# Designing a minibinder against a Streptomyces RidA family protein

The target was a RidA family protein from Streptomyces. Its binding site combined a short, partly helical stretch near the N-terminus with the face of a longer helix and the loop that followed it.

Target sequence: MERDAVNPVSWSVGMGFNQGEIVSGHSRTLYISGQTAMSKDGRPEHDGDMAAQLALSVDNVEAVLAEADMSLANLVRLNVYTTDVDLLFQHYGVLSGRLGAAGVAPTTTMLGVNRLAVPGQMVELEGTAVA

The starting minibinder, 76 residues long: RSKRLEEKLEELMEFLFRKGEFYYYAGAISIYNRWEYGRITDEEAEELLREYLEFLREVLKDDPEAVEFIESLLRR

The predicted pose of the binder on its target:
Amino acid sequence: MERDAVNPVSWSVGMGFNQGEIVSGHSRTLYISGQTAMSKDGRPEHDGDMAAQLALSVDNVEAVLAEADMSLANLVRLNVYTTDVDLLFQHYGVLSGRLGAAGVAPTTTMLGVNRLAVPGQMVELEGTAVA
Amino acid sequence: RSKRLEEKLEELMEFLFRKGEFYYYAGAISIYNRWEYGRITDEEAEELLREYLEFLREVLKDDPEAVEFIESLLRR
Repeated sequence: MERDAVNPVSWSVGMGFNQGEIVSGHSRTLYISGQTAMSKDGRPEHDGDMAAQLALSVDNVEAVLAEADMSLANLVRLNVYTTDVDLLFQHYGVLSGRLGAAGVAPTTTMLGVNRLAVPGQMVELEGTAVA
Repeated sequence: RSKRLEEKLEELMEFLFRKGEFYYYAGAISIYNRWEYGRITDEEAEELLREYLEFLREVLKDDPEAVEFIESLLRR
């Protein structure tokens, strides 16, 4: 399996993402449903706490990856949906620390949305992984 | 592990947070975390920081306090 960064411009490299990425020679693709700060019992957690919601959302992405015998290092694509972009960026170290520890820089889209499907949730992570 | 590089990155992150430049703050944190976890060398992180500061100087050019701060980091 090969992952080839595609950067017609360089400014995003410093910010920790690639403009694009070619993935070739992989045998499995995992599409990860949106993950929010839900407990194992399906209860929303951490109302009003962006940092805790982001941390648990990453944990839930990792749980899906682990079930497929993958890790955060297998992420090639990440979508981040939030009800408060500025607040998310204030706590961005939570996400970037987990990605940095895993040595991965997936192509990423981050969008502000009016609300998420689950009341009280302020961030949702959708990913694609390959192996 | 360069103490000078760590100080520059921490000062940059603090400055951008205080200014409310949260998008650019996220960029600075990304450089810091890649360096902190050993994914890039001191030399690579210095080069990324220099390029990022030059980028920030252009995008924040209408804020004299930001320009002066950025140039002070470029001189160090």

All structures and outcomes here came from computational prediction, and none has been tested experimentally.

The binder's second helix made most of the contacts, lying along the target helix from D86 to A102. That helix and the third also met the target's W11 to M15. Each variant was built on the best design so far, called the reference, and compared with it. Changes always name binder residues.

## The two ends of the target helix

The first variant combined F22->Y and Y23->M, and it ranked better than the starting design. Y22 kept the old ring's contacts with the target's D86 and Q90 and also reached F89. M23 stayed against target F89 but gave up M15. A flexible methionine may have fitted beside that ring more easily, though neither change was tested alone. Both were carried forward.

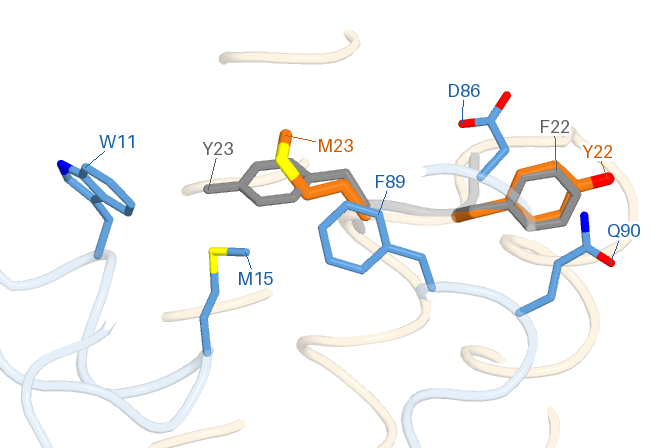
F22->Y and Y23->M near target W11, M15, D86, F89 and Q90, with old side chains in gray, new ones in orange and target residues in blue. Here and below, any dashes link polar atoms that lie close in one sampled model; some don't hold up in repeat predictions, and the text doesn't count them.

With R39->H and F55->Y, predicted affinity was about the same. R39 had hydrogen-bonded to the backbone of target G100 and A101, while histidine bonded to G100 and G103. Y55 touched target W11 as phenylalanine had. These looked like even trades, and the reference stayed.

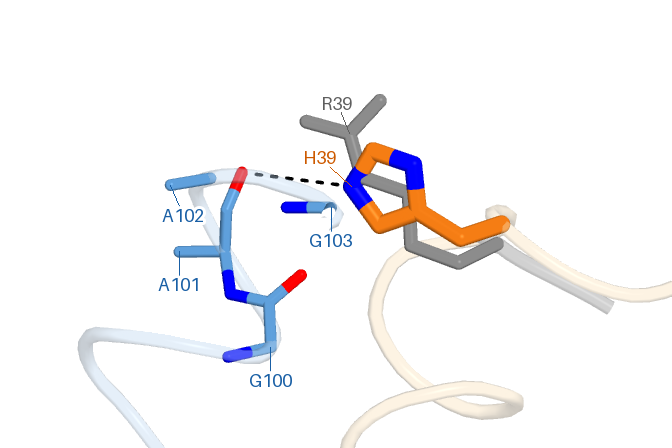
R39->H beside target G100, A101, A102 and G103.

Next came I31->M with Y37->F, a pair computed to be favorable. M31 still rested on target G14, and F37 covered the same G97, G100 and A101. Glycine and alanine leave a flat surface that suits an aromatic ring. Binder N33 gained a hydrogen bond to the target's G97 backbone, while Y22 lost touch with F89. The contacts did not reveal which change helped, and both entered the reference.

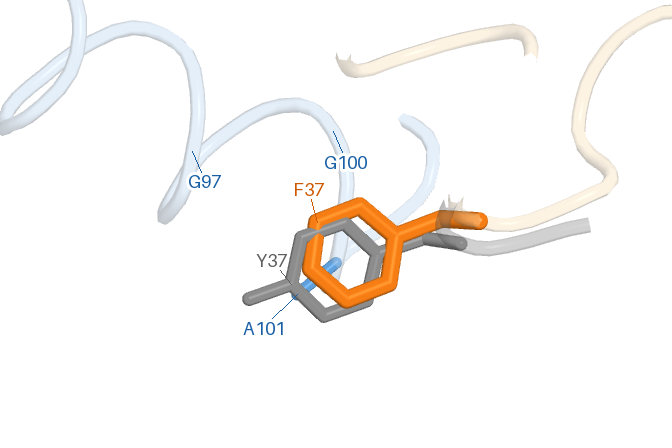
Y37->F over target G97, G100 and A101.

## Around the target's V13 to M15

The variant with S30->K and F55->L ranked far worse. Serine had hydrogen-bonded to the target's M15 backbone, and lysine lost that bond, lying against G16 and Y92 instead. L55 no longer held target W11. The binder's I29, N33 and R34 also lost contacts, suggesting that a long side chain at position 30 disturbed the seating of the helix.

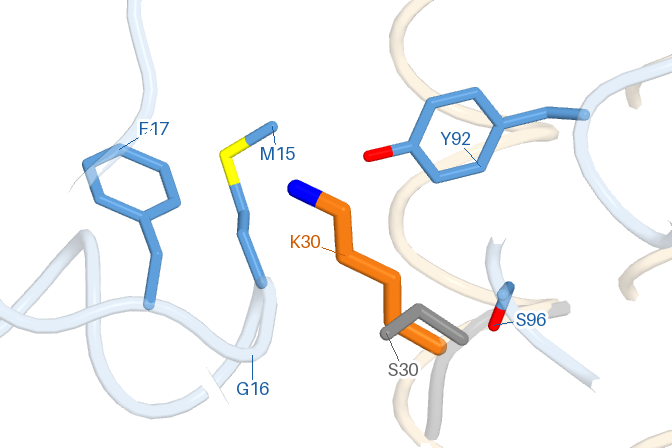
S30->K among target M15, G16, F17, Y92 and S96.

Y22->T together with G27->V was expected to give a much weaker binder. Threonine hydrogen-bonded to target D86 and touched F89, but lost the ring's contact with Q90. Valine leaned on target M15, which glycine had only grazed. Elsewhere, the binder's N33 and R34 lost backbone bonds to G97 and G14, and its L48 left V13. The new hydrogen bond evidently did not offset the losses.

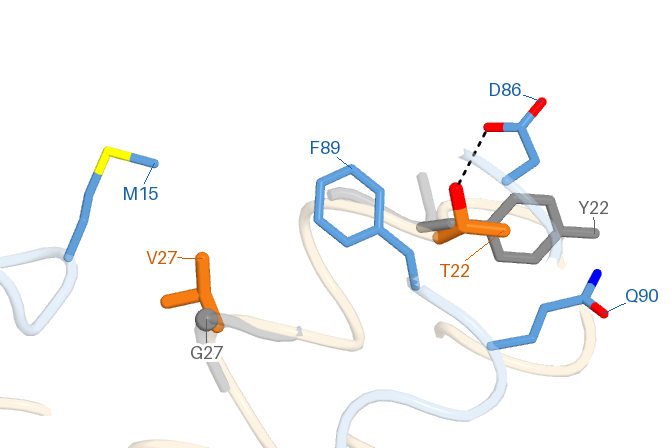
Y22->T and G27->V with target M15, D86, F89 and Q90.

L48->Y, made alone, left the ranking essentially unchanged. The larger side chain kept leucine's contact with target V13 and extended to G14, while binder R34 lost its bond to the G14 backbone. There was room for a ring, but the change was not kept.

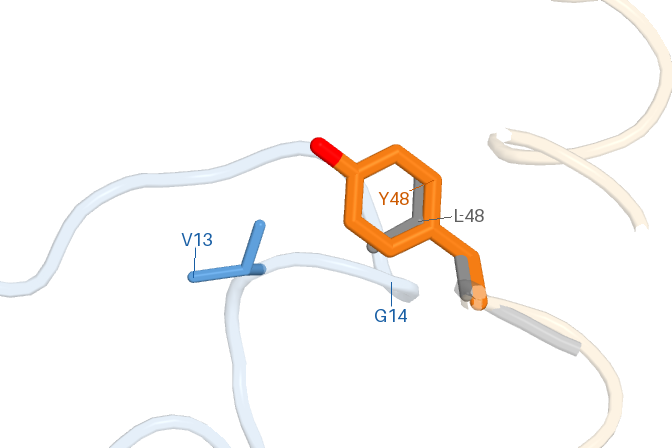
L48->Y next to target V13 and G14.

## Along the face of the target helix

A variant carrying A26->D and R39->E underperformed badly in silico. Alanine had nestled against target F89 and Y92, and arginine had bonded to the backbone at the helix's C-terminal end. The model could not place this variant reliably, so its contacts were unknown. Either acid could have been costly: one would face aromatic rings, the other probably backbone carbonyls.

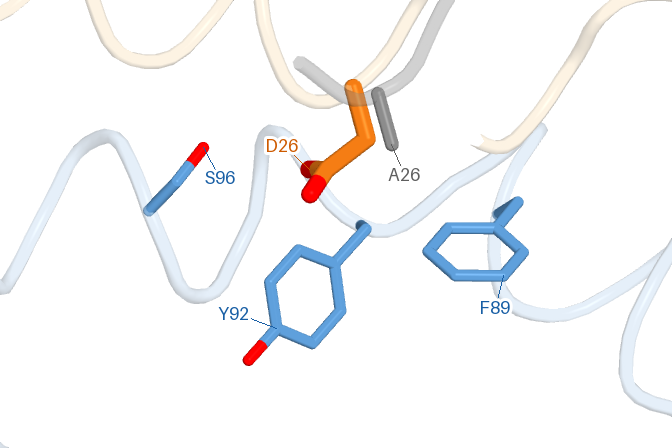
A26->D near target F89, Y92 and S96.

For F37->I with L48->E, predicted affinity was much lower. Isoleucine kept target G100 and A101 but no longer covered G97, and binder N33 lost some of its hold on S96 and G97. Glutamate only brushed target V13 and G14. Putting a charge where leucine had met valine was a plausible cause, though it was not isolated.

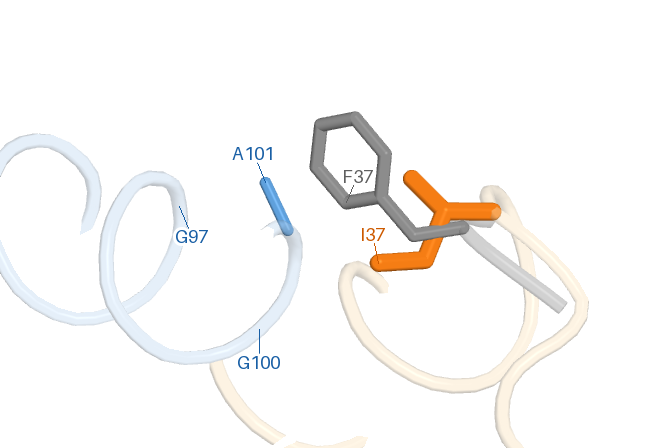
F37->I above target G97, G100 and A101.

The pairing of A26->F and N33->L was computed to be strongly unfavorable. Again, no dependable binding arrangement emerged. Phenylalanine needed far more room than alanine had occupied beside target F89 and Y92, and leucine could not reproduce asparagine's hydrogen bonds to S96 and G97.

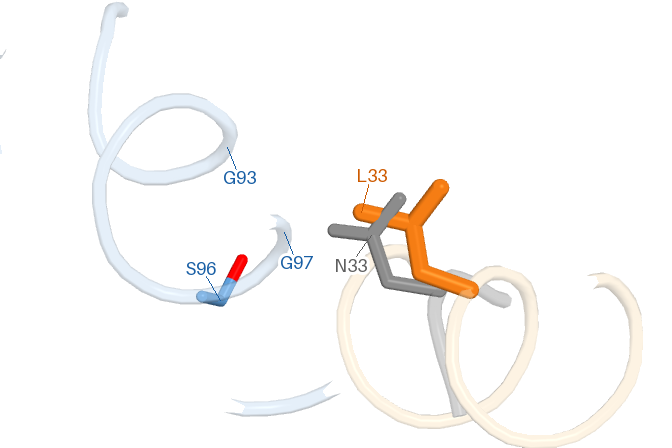
N33->L facing target G93, S96 and G97.

N33->Y and F55->L together ranked about level with the reference and were not adopted. Tyrosine gave up asparagine's hydrogen bonds but spread across target G93, S96 and G97, while binder F37 lost G97. L55 made only a glancing contact with target W11. Since this leucine was tolerated here, S30->K became the likelier cause of the earlier drop. Likewise, doing without the N33 bonds pointed suspicion toward A26->F in the previous variant.

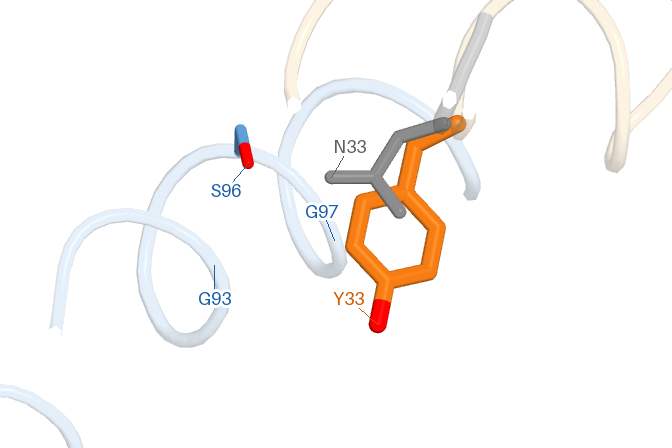
N33->Y across target G93, S96 and G97.

## Beside the target's M15 and Q90

The single change G27->I made no clear difference to predicted affinity and was left behind. Isoleucine made firmer contact with target M15 than glycine had, and binder F55 reached M15 too. In exchange, the binder's M31 left G14, and its N33 and R34 lost bonds to G97 and V13. This tolerance for a branched side chain suggested that Y22->T had been the costlier partner of G27->V.

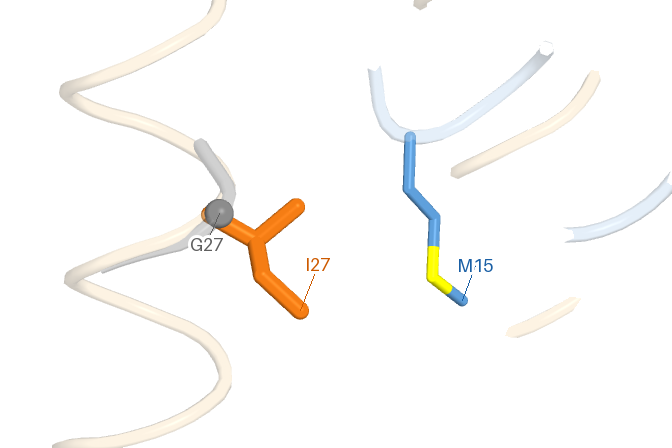
G27->I against target M15.

With Y22->W and Y25->L, the design ranked worse. Tryptophan touched target F89 and Q90 but left D86, and leucine did not maintain Y25's contact with Q90. The binder's F17 lost Q90 as well. Contacts shifted further along, with the binder's A26 leaving F89 and its backbone bonding to S96 in place of N33. Thinning the group of rings around Q90 may have let the helix slip.

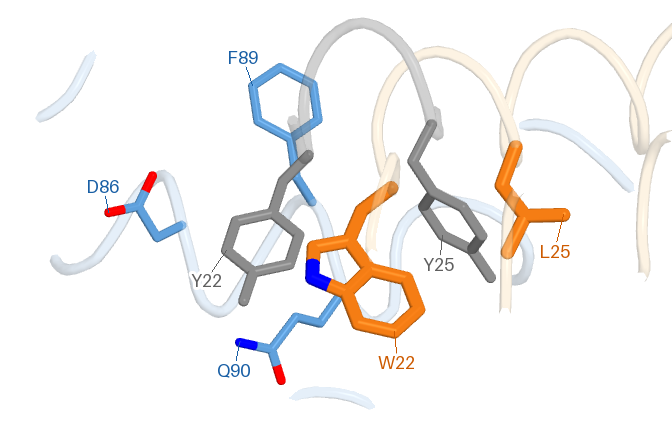
Y22->W and Y25->L around target D86, F89 and Q90.

## The loop at G103 and the rings around Q90

Combining F37->V with R39->M was computed to be roughly neutral, so the reference held. Valine kept target G100 and A101 but lost G97, as did the hydrogen bond from binder N33. Methionine replaced arginine's backbone bonds with contacts to target G103 and V104. Valine's tolerability made L48->E the stronger suspect in the variant with F37->I.

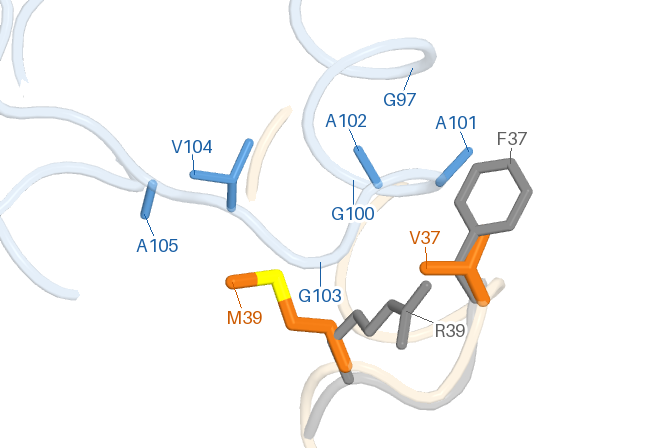
F37->V and R39->M near target G97 and the stretch from G100 to A105.

F17->V plus A26->V ranked far below the reference. V17 fell short of target Q90, which phenylalanine had touched. V26 still met target F89 and Y92, and binder Y22 regained F89, but N33 and R34 lost their bonds to target G97 and G14. Extra bulk at position 26 may have pushed the helix outward, although the missing ring could also have mattered.

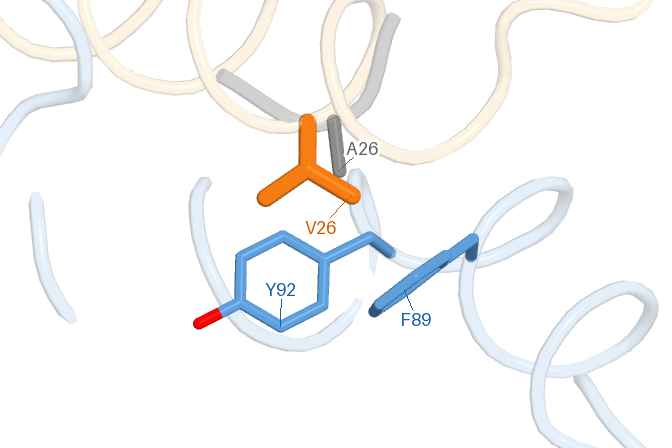
A26->V against target F89 and Y92.

The variant with Y25->I and R39->V was expected to be a far weaker binder. Isoleucine had no lasting contact with the target where tyrosine had met Q90. Valine touched target G103 without arginine's hydrogen bonds, and the binder's N33 and F37 both loosened at G97. Methionine at 39 had managed without those bonds, so the loss of Y25 seemed the likelier problem.

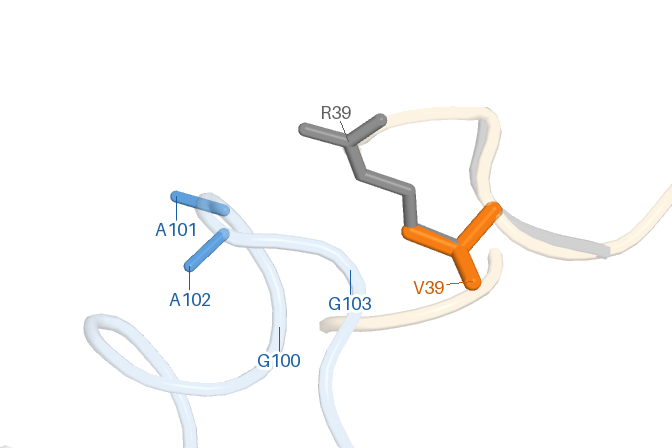
R39->V beside target G100, A101, A102 and G103.

## Near the target's S96 and the end of its helix

I29->T, on its own, outperformed the reference in silico. Isoleucine had rested on target G93, whereas threonine hydrogen-bonded to S96. Binder N33 lost its bond to the G97 backbone but kept the one to S96. A small hydroxyl-bearing side chain probably complemented the serine better than a purely nonpolar one. This variant became the reference.

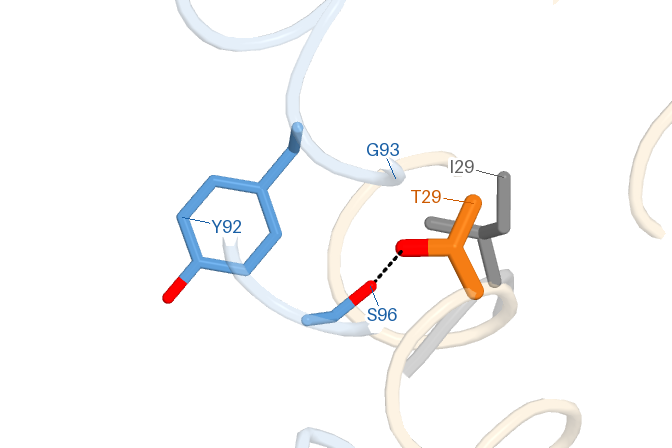
I29->T near target Y92, G93 and S96.

Predicted affinity fell sharply with T29->Q and R34->L. The longer glutamine bonded to the target's G93 backbone instead of S96. Leucine could not replace arginine's bond to the V13 backbone and only skimmed G100. Either lost bond could have accounted for the decline.

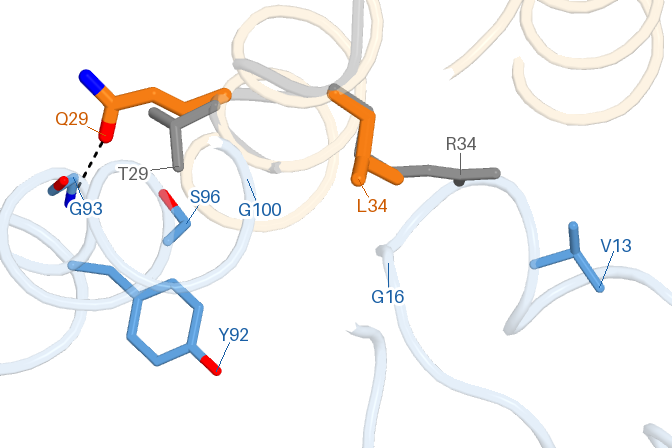
T29->Q and R34->L among target V13, G16, Y92, G93, S96 and G100.

M31->L with F37->Y ranked much like the reference and was not retained. Leucine had less contact with target G14 than methionine, while tyrosine covered the same G97, G100 and A101 as phenylalanine. Restoring the hydroxyl at 37 carried no evident cost in this pairing.

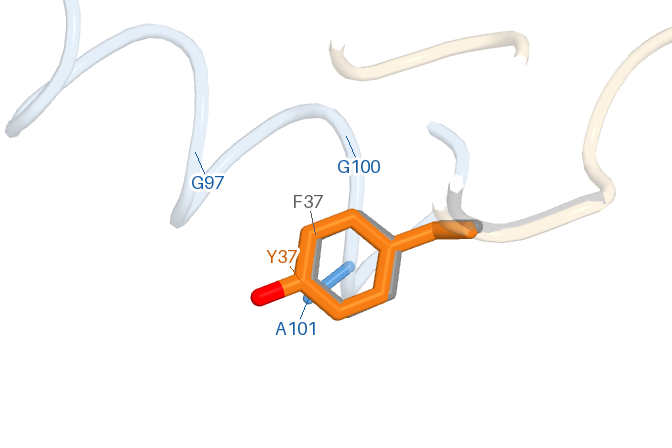
F37->Y over target G97, G100 and A101.

The combination of A26->L and R39->K was computed to be highly unfavorable. Its position on the target was too uncertain for contacts to be read. Lysine preserved the charge of R39, whereas leucine added considerable bulk facing target F89 and Y92. Crowding at position 26 was therefore the more plausible explanation.

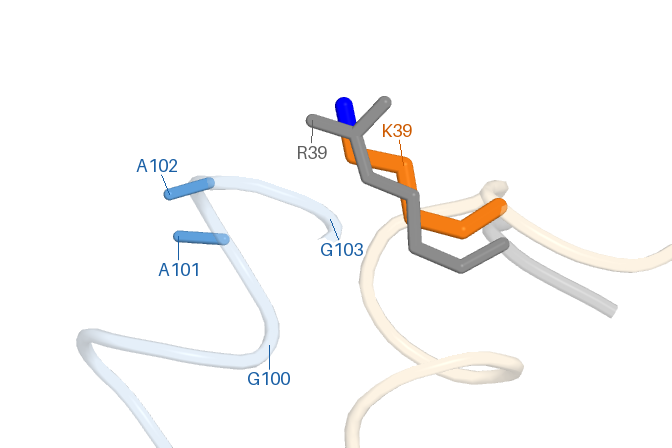
R39->K by target G100, A101, A102 and G103.

## What this target wants from a binder

The best design carried F22->Y, Y23->M, I29->T, I31->M and Y37->F. It ranked far better than the start, with a confidently predicted interface.

Final sequence: RSKRLEEKLEELMEFLFRKGEYMYYAGATSMYNRWEFGRITDEEAEELLREYLEFLREVLKDDPEAVEFIESLLRR

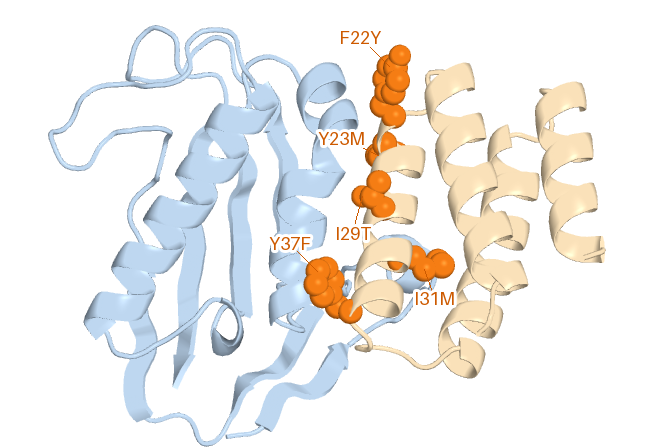
The final complex, with the target in pale blue, the binder in pale orange and side chains that differ from the start as orange spheres.

The predictions favored a helix lying close to the target's glycine-rich surface. At one end, they favored the binder's aromatic F17, Y22 and Y25 around target Q90, with M23 against F89. Binder position 26, facing target F89 and Y92, fared best as alanine. Every variant with a larger residue there ranked far worse, though each also carried another change.

In the middle, the models favored short polar side chains: T29 and N33 bonding to target S96, and S30 to the M15 backbone. Only threonine's benefit was shown in isolation. R34 supplied a bond to the target's V13 backbone, while M31, L48, Y52 and F55 covered the target's W11 to M15 stretch.

The edges were more forgiving. Position 37 accepted phenylalanine, tyrosine or valine over target G100 and A101, and position 39 accepted arginine, histidine or methionine. The predictions argued against bulk or charge at 26 and 30, an acid at 48, and stripping away the rings around target Q90.